A tyrosine near the start of a helix, able both to stack against a neighbour and to hydrogen bond, was the most distinctive residue at this site on the target, a response regulatory domain-containing protein from Siphonobacter. The starting design was a helical minibinder of 91 residues. All structures here were computer models, and the effects on binding were predictions drawn from them, not measurements.

Target sequence: MFNCLLLHRSYLTNTLLEHYIRRTGCLDLTWTGSYSSEAVQEIRSGKYDLVFVSLPEPHSLLPEPLVTTLRHCKSLILSSLYPEHLYAHYQLERLHFLTEPFPAQQFQQAIEKYIALAESGY

Starting binder sequence: SAEEKQNEETKIWIERMTFDDAVEFGQAILRKNRKKMGKHYEKAEKFLKEIRKKSGKNEEGLKKLIELAIQKILQGDYEGAVKALDQHKNQ

Predicted starting complex, target first:
């Protein structure tokens, strides 16, 4: 079981990602929320193996403490309605970038790659 | 408005999905709203299952009904969502 945290921008993104995470039997979604100081504290707690972030539209800035925290995440999966290059200014090291909406197969492939890396001890 | 942005996001998502994914997403929305929907949940779930069985038949029209139902659920209009899905019988 991999402990997951989800930051979502909307009800729809939360619903899709939550659904995909829950149908993946090795993932345990234990915290969801918005771009808040509580989210920063949760990520910094070190309790989570995998962090999902549904990004806002490119002109909506994430809070700087959150961006700084996300830069240090080992296993970060990003999603957005918009192309990834529009977010390059955040300088985030992600495992995957998923263009929304993404099919269940694409999500599963991203998770399979994460599991392979995690089991190898990277 | 917030409602208009939410409706447009729903439209974009459904348009980009395959039929099977749109049905599955609709089912996820229903489950997330099960308590709030009350008696409407069972009817909506039944109709969505019937829509699933129509794979390969007017999939774009059926996806539009799913889109409308999701929009109604997000507005708290659960009877309207059931009525939207019920229209599959006319497809």
């Amino acid at each position: 079981m991999f402990n997951c945290l989800l930051l979502h921008r909307s009800y729809l993104t939360n619903t899709l990602l939550e659904h995909y995470i829950r149908r993946t039997g090795c993932l345990d979604l234990t915290w969801t929320g918005s771009y808040s100081s509580e989210a920063v504290q949760e990520i910094r707690s070190g309790k989570y193996d995998l962090v999902f972030v549904s990004l806002p539209e490119p002109h909506s800035l994430l809070p700087e403490p959150l961006v700084t925290t996300l830069r240090h995440c080992k296993s970060l999966i990003l999603s957005s309605l918009y192309p990834e290059h529009l977010y390059a200014h955040y300088q985030l090291e992600r495992l995957h970038f998923l263009t929304e909406p993404f099919p269940a197969q694409q999500f599963q492939q991203a998770i399979e790659k994460y599991i392979a890396l995690a089991e190898s001890g990277y | 408005s917030a409602e208009e942005k939410q409706n447009e996001e729903t439209k974009i998502w459904i348009e980009r999905m395959t039929f099977d994914d749109a049905v599955e997403f609709g089912q996820a929305i229903l489950r997330k709203n099960r308590k709030k929907m009350g008696k409407h949940y069972e009817k909506a779930e039944k109709f969505l299952k019937e829509i699933r069985k129509k794979s390969g038949k007017n999939e774009e029209g059926l996806k539009k009904l799913i889109e409308l139902a999701i929009q109604k659920i997000l507005q708290g209009d659960y009877e309207g969502a059931v009525k939207a899905l019920d229209q599959h019988k006319n497809q």

That tyrosine, Y11, shared its helix with the target's L12, T15, L16, E18 and H19. The binder laid its second helix along this stretch, with L74 reaching in from its fourth. Its first helix and the following loop met the target loop carrying E100 and P101. Each mutant was made from, and compared with, the incumbent, meaning the best design up to that point.

Given F25R, the binder was expected to fall far short of the incumbent in binding the target. F25, in the binder's second helix, had rested against the target's L12, T15 and L16. With arginine there, no reliable bound arrangement emerged, so its contacts could not be described. A charge was probably hard to accommodate on this largely nonpolar patch.

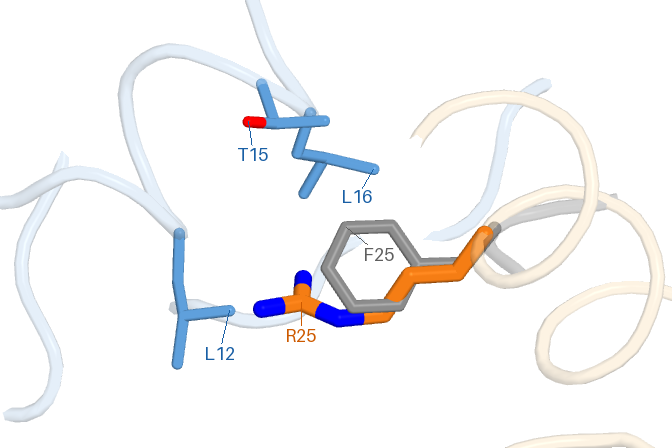
F25R, laid onto the earlier design's pose beside target L12, T15 and L16, with the old side chain gray, the new one orange and target residues blue. In every panel, a dashed line is a polar contact in that particular model; the text counts only contacts that most of the models share.

Under G26A, predicted binding was better. Neither glycine nor alanine at this second-helix position kept up any contact with the target, so the contacts did not explain the gain. Alanine favors a helix more than glycine does, and it may have steadied the segment that presented F25. G26A was carried forward in the new incumbent.

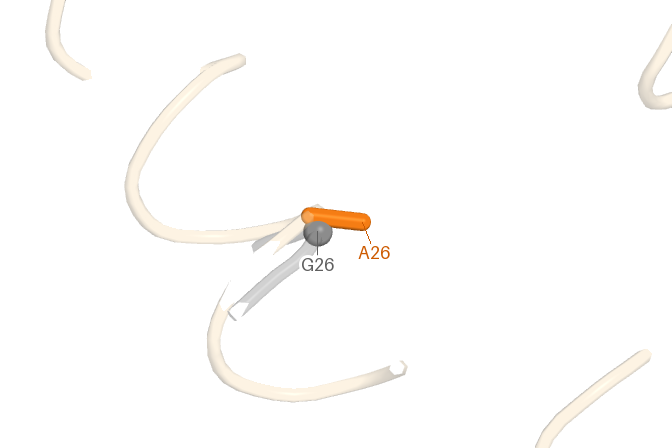
G26A, with no target residue close enough to be drawn.

Consider F25Y, which lowered predicted affinity relative to the incumbent. The tyrosine still lay against the target's L12, T15 and L16 and added a hydrogen bond to the backbone of L12, while the binder's E9 picked up the target's L81. Partly burying a hydroxyl may have cost more than the new bond returned.

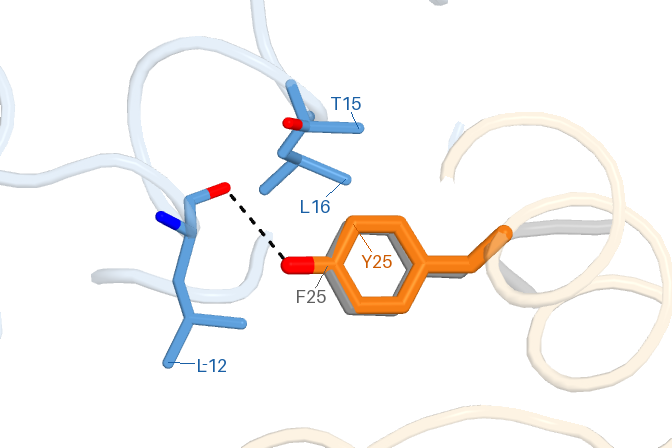
F25Y with target L12, T15 and L16.

There was reason to expect that L74K weakened binding. From the binder's fourth helix, leucine had touched both Y11 and L12 of the target. Lysine held on to Y11 alone, and a new contact between the binder's E24 and the target's H19 did not compensate. A flexible, charged chain was presumably a poorer partner for the target's leucine.

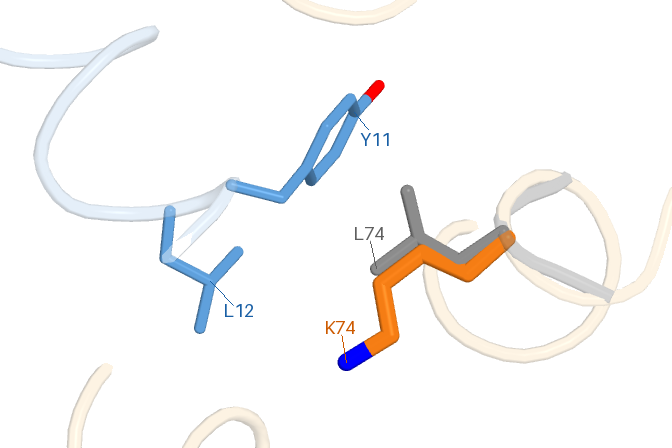
L74K with target Y11 and L12.

When binding was modelled for K32S, the mutant bound less strongly than the incumbent. The binder's K32, late in the second helix, had leaned on the target's Y11, hydrogen bonded to T15 and formed a salt bridge with E18. Serine only grazed Y11 and T15, apparently lacking both the reach and the charge for this position.

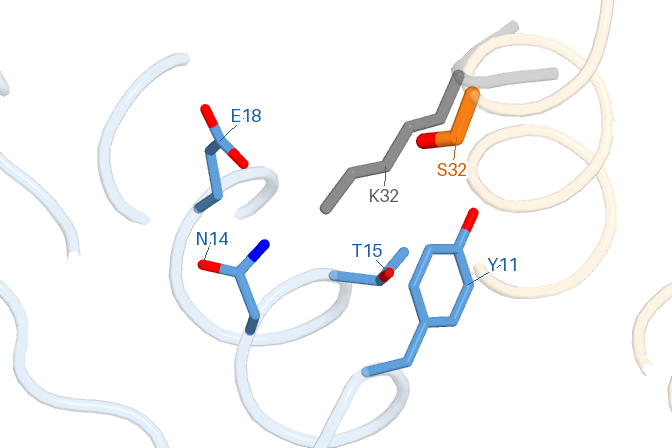
K32S with target Y11, N14, T15 and E18.

Given K32F, the mutant was expected to trail the incumbent. The ring was large enough to meet the target's T15, E18 and H19, but it left Y11 and could make neither the hydrogen bond nor the salt bridge. Together with the serine result, this suggested that lysine's charged tip mattered and that bulk alone was no substitute.

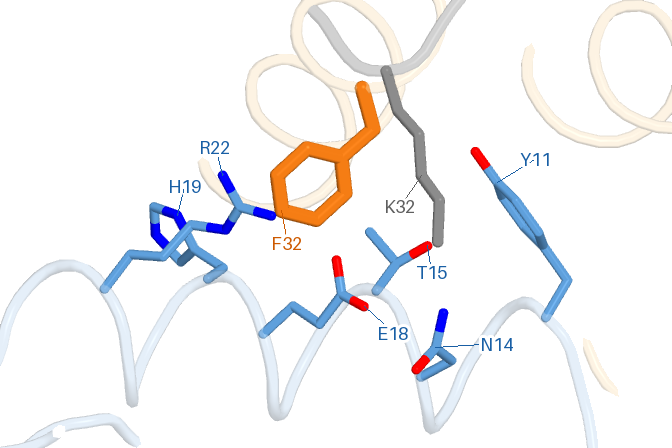
K32F with target Y11, N14, T15, E18, H19 and R22.

Under K5N, predicted binding was essentially unaffected. This position, early in the binder's first helix, had no lasting contact with the target as either lysine or asparagine, which fitted the neutral result. The incumbent kept its lysine.

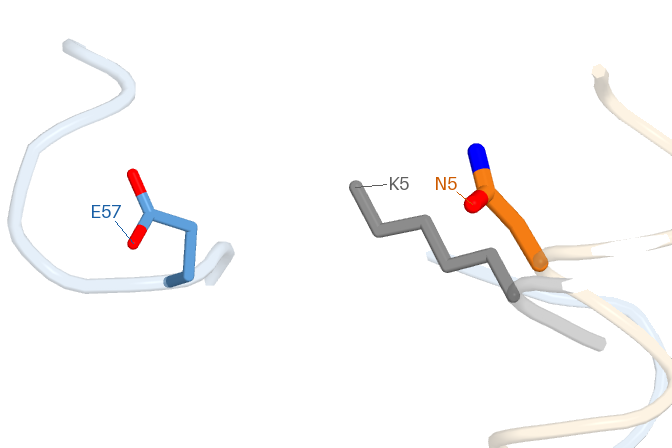
K5N with target E57.

Consider L74Y, for which computed affinity dropped below the incumbent's. Like lysine before it, tyrosine touched the target's Y11 but not its L12, and the binder's K32 also lost its hydrogen bond to the target's T15. The loss of L12, common to both replacements, suggested that leucine's compact, branched shape suited this spot.

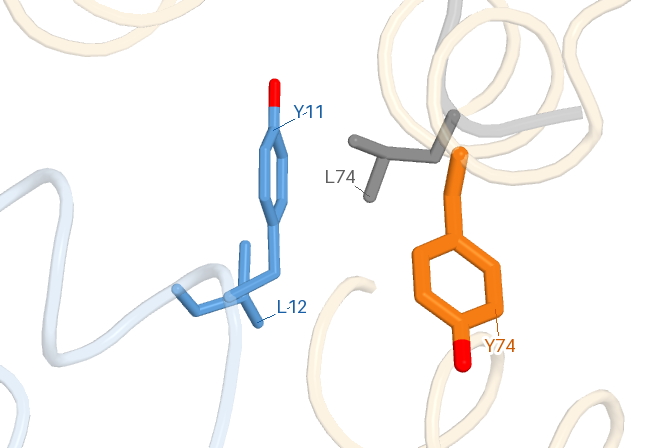
L74Y with target Y11 and L12.

There was reason to expect weaker binding from I29T. In the incumbent, this second-helix isoleucine sat against the target's T15, which the smaller, more polar threonine hardly reached. The hydrogen bond from the binder's K32 to T15 also disappeared. The binder's E9 and E24 gained contacts with the target's L81 and H19 respectively, but these apparently did not make up for the looser fit around T15.

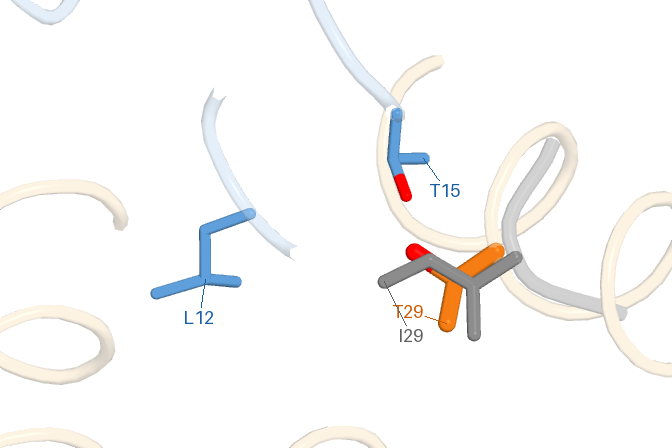
I29T with target L12 and T15.

Modelled against the target, T10V bound less strongly than the incumbent. Threonine, in the binder's first helix, had only brushed the target's L12, whereas valine settled against it. The contacts did not account for the decline, and showed that an added nonpolar contact need not improve a prediction.

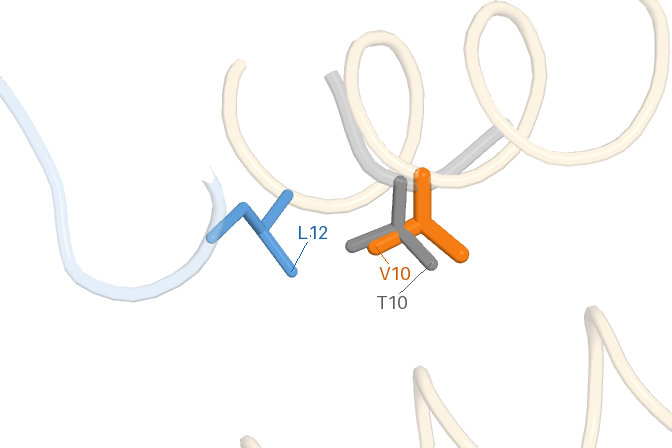
T10V with target L12.

Given M17R, the mutant was expected to bind far less well than the incumbent. Methionine, in the loop after the binder's first helix, had lain against the target's P101. Arginine instead hydrogen bonded to the target's Y20 and the backbone of F102. Nearby, the binder's I12 gained the target's P101, its W13 traded the target's L12 and T13 for F102, and its R16 lost a hydrogen bond to the backbone of the target's E100. The new polar bonds seemed a poor exchange for methionine's nonpolar cover on the proline and the original seating of the helix.

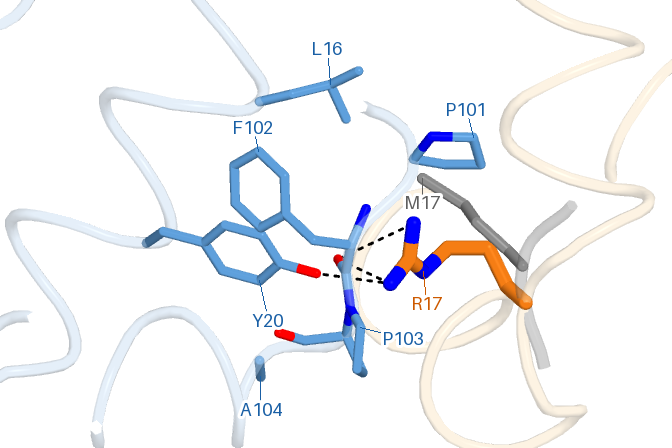
M17R with target L16, Y20, P101, F102, P103 and A104.

Under A28G, predicted binding was worse. The alanine's methyl group, on the binder's second helix, had touched the target's H19. Glycine made no sustained contact, and the binder's F25 lost touch with the target's T15. Both the missing methyl and a more flexible helix could have contributed, the latter in keeping with the result at position 26.

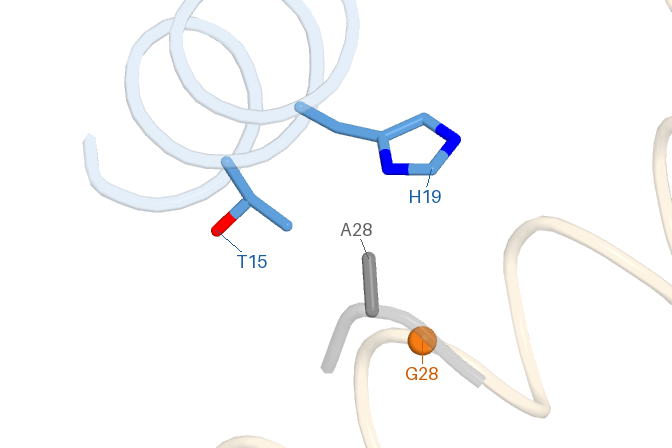
A28G with target T15 and H19.

Consider F25Q, which left predicted affinity lower than the incumbent's. Glutamine kept the target's L16 but gave up L12 and T15, while the binder's W13 gained the target's L81. Arginine, tyrosine and glutamine had each brought a polar group to this position, which suggested that the patch preferred a wholly nonpolar side chain.

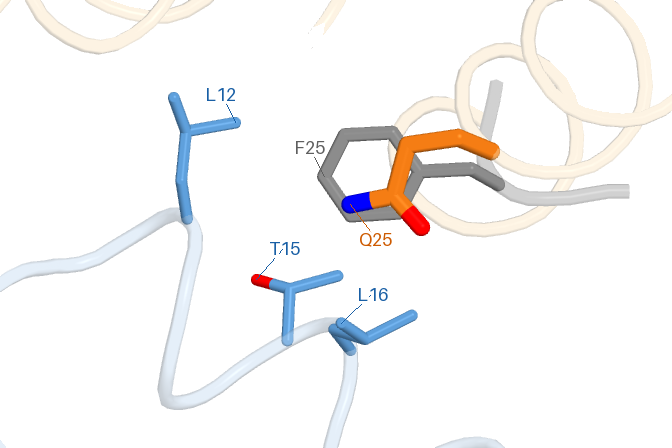
F25Q with target L12, T15 and L16.

There was reason to expect that I12L strengthened binding. In the binder's first helix, isoleucine had skimmed the target's L81, and leucine skimmed P101 instead. The binder's W13 gained the target's F102 while leaving the target's L12 and T13, and the binder's E9 lost its hydrogen bond to the target's S10. W13 had shifted similarly under M17R, so that movement alone could not explain the gain. Leucine's greater preference for helices may have helped. The incumbent now carried G26A+I12L.

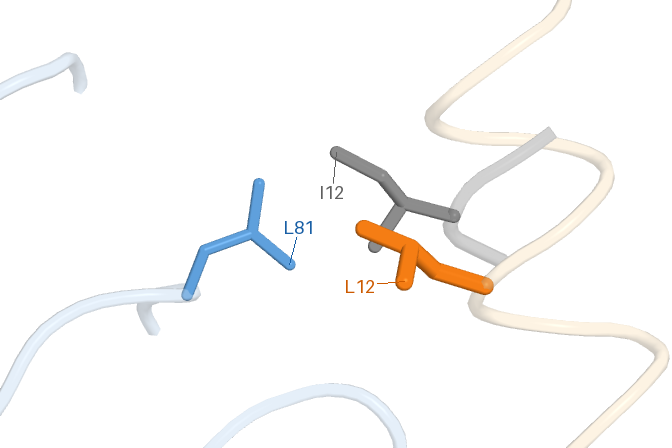
I12L with target L81.

When F25R was modelled again on this newer background, the mutant bound far less strongly than the incumbent. Once more, replacing the ring that covered the target's L12, T15 and L16 left no dependable model of the complex. The changes retained so far had evidently not made a charge tolerable here.

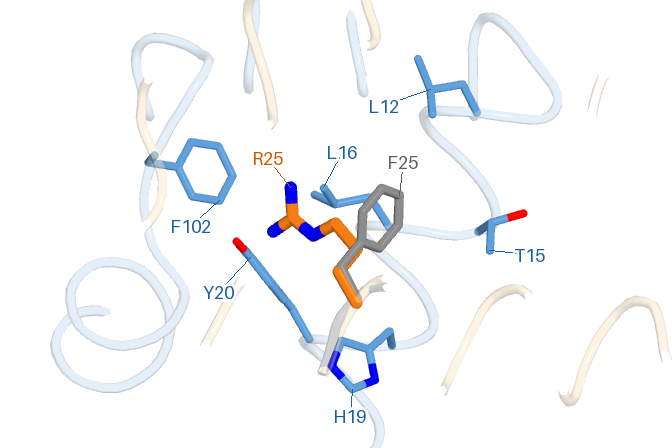
F25R, laid onto the earlier design's pose, with target L12, T15, L16, H19, Y20 and F102.

Given N33E, the mutant was expected to roughly equal the incumbent. At this second-helix position, glutamate hydrogen bonded to the target's Y11 as asparagine had, although the binder's I29 lost contact with the target's T15. Either polar side chain seemed able to serve the tyrosine, and N33 stayed.

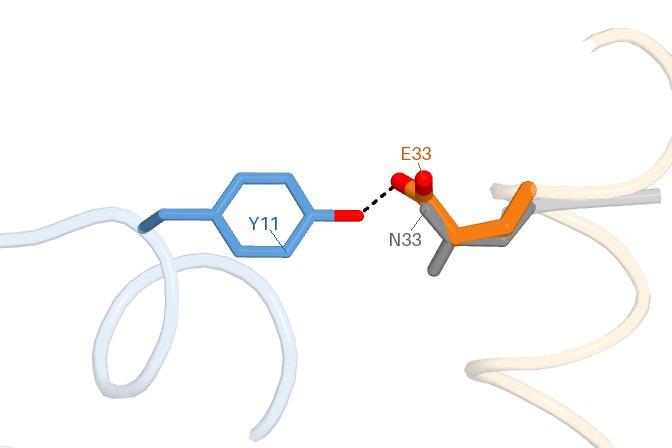
N33E with target Y11.

Under I29L, predicted binding improved on the incumbent's. Isoleucine had been touching only the target's T15, while leucine reached both T15 and Y11. Branching farther from the backbone probably let it span the two, where the shorter threonine had struggled to reach even T15. The change was kept.

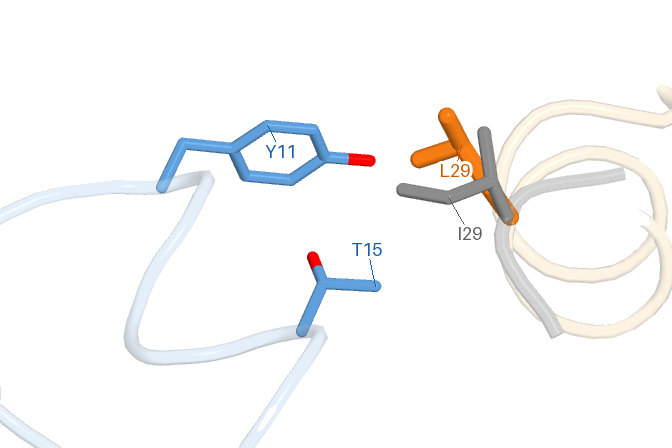
I29L with target Y11 and T15.

The best design overall was G26A+I12L+I29L. It was predicted to bind far better than the starting design, and its interface was modelled with confidence.

Final binder sequence: SAEEKQNEETKLWIERMTFDDAVEFAQALLRKNRKKMGKHYEKAEKFLKEIRKKSGKNEEGLKKLIELAIQKILQGDYEGAVKALDQHKNQ

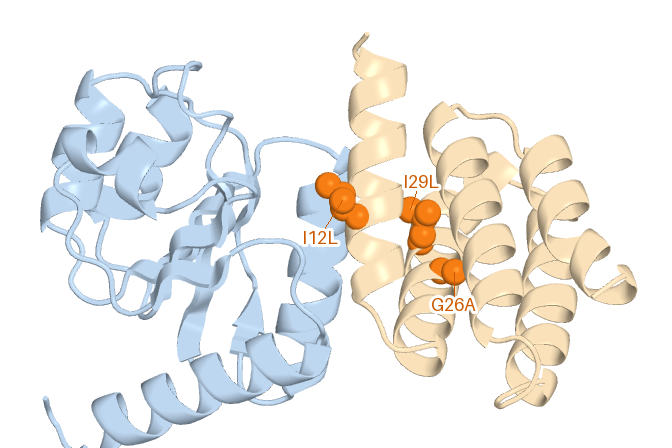
The whole final complex, with the target pale blue, the binder pale orange and the side chains that differ from the start as orange spheres.

The predictions favored a binder that covered the target's first helix with well-fitted nonpolar side chains. Phenylalanine at binder position 25 lay over the target's L12, T15, L16 and, in the final model, H19. Leucine at 29 spanned the target's Y11 and T15, leucine at 74 met Y11 and L12, and alanine at 28 sat against H19. At the edge, position 32 called for a long, positive side chain to pair with the target's E18, while 33 accepted asparagine or glutamate as a partner for Y11. Helix-friendly residues were favored at binder positions 12 and 26, even with little or no direct contact.

Around the target's P101, the final model relied on the binder's L12, W13 and R16, with W13 also reaching the target's L16, Y20, E100 and F102. Methionine was much preferred to arginine at binder position 17, though it was not among the final contacts. Salt bridges joined the binder's K5 to the target's E57, E9 to R9, and both D21 and E24 to R23, but their value in that design went untested, as did the cost of the binder's E9 lying near the target's like-charged E100.

Above all, the predictions argued against arginine at binder positions 25 and 17. They also disfavored other polar groups at 25, lysine or tyrosine at 74, serine or phenylalanine at 32, smaller residues at 28 and 29, and valine at 10. An extra hydrogen bond or contact was not in itself a sign of better predicted binding.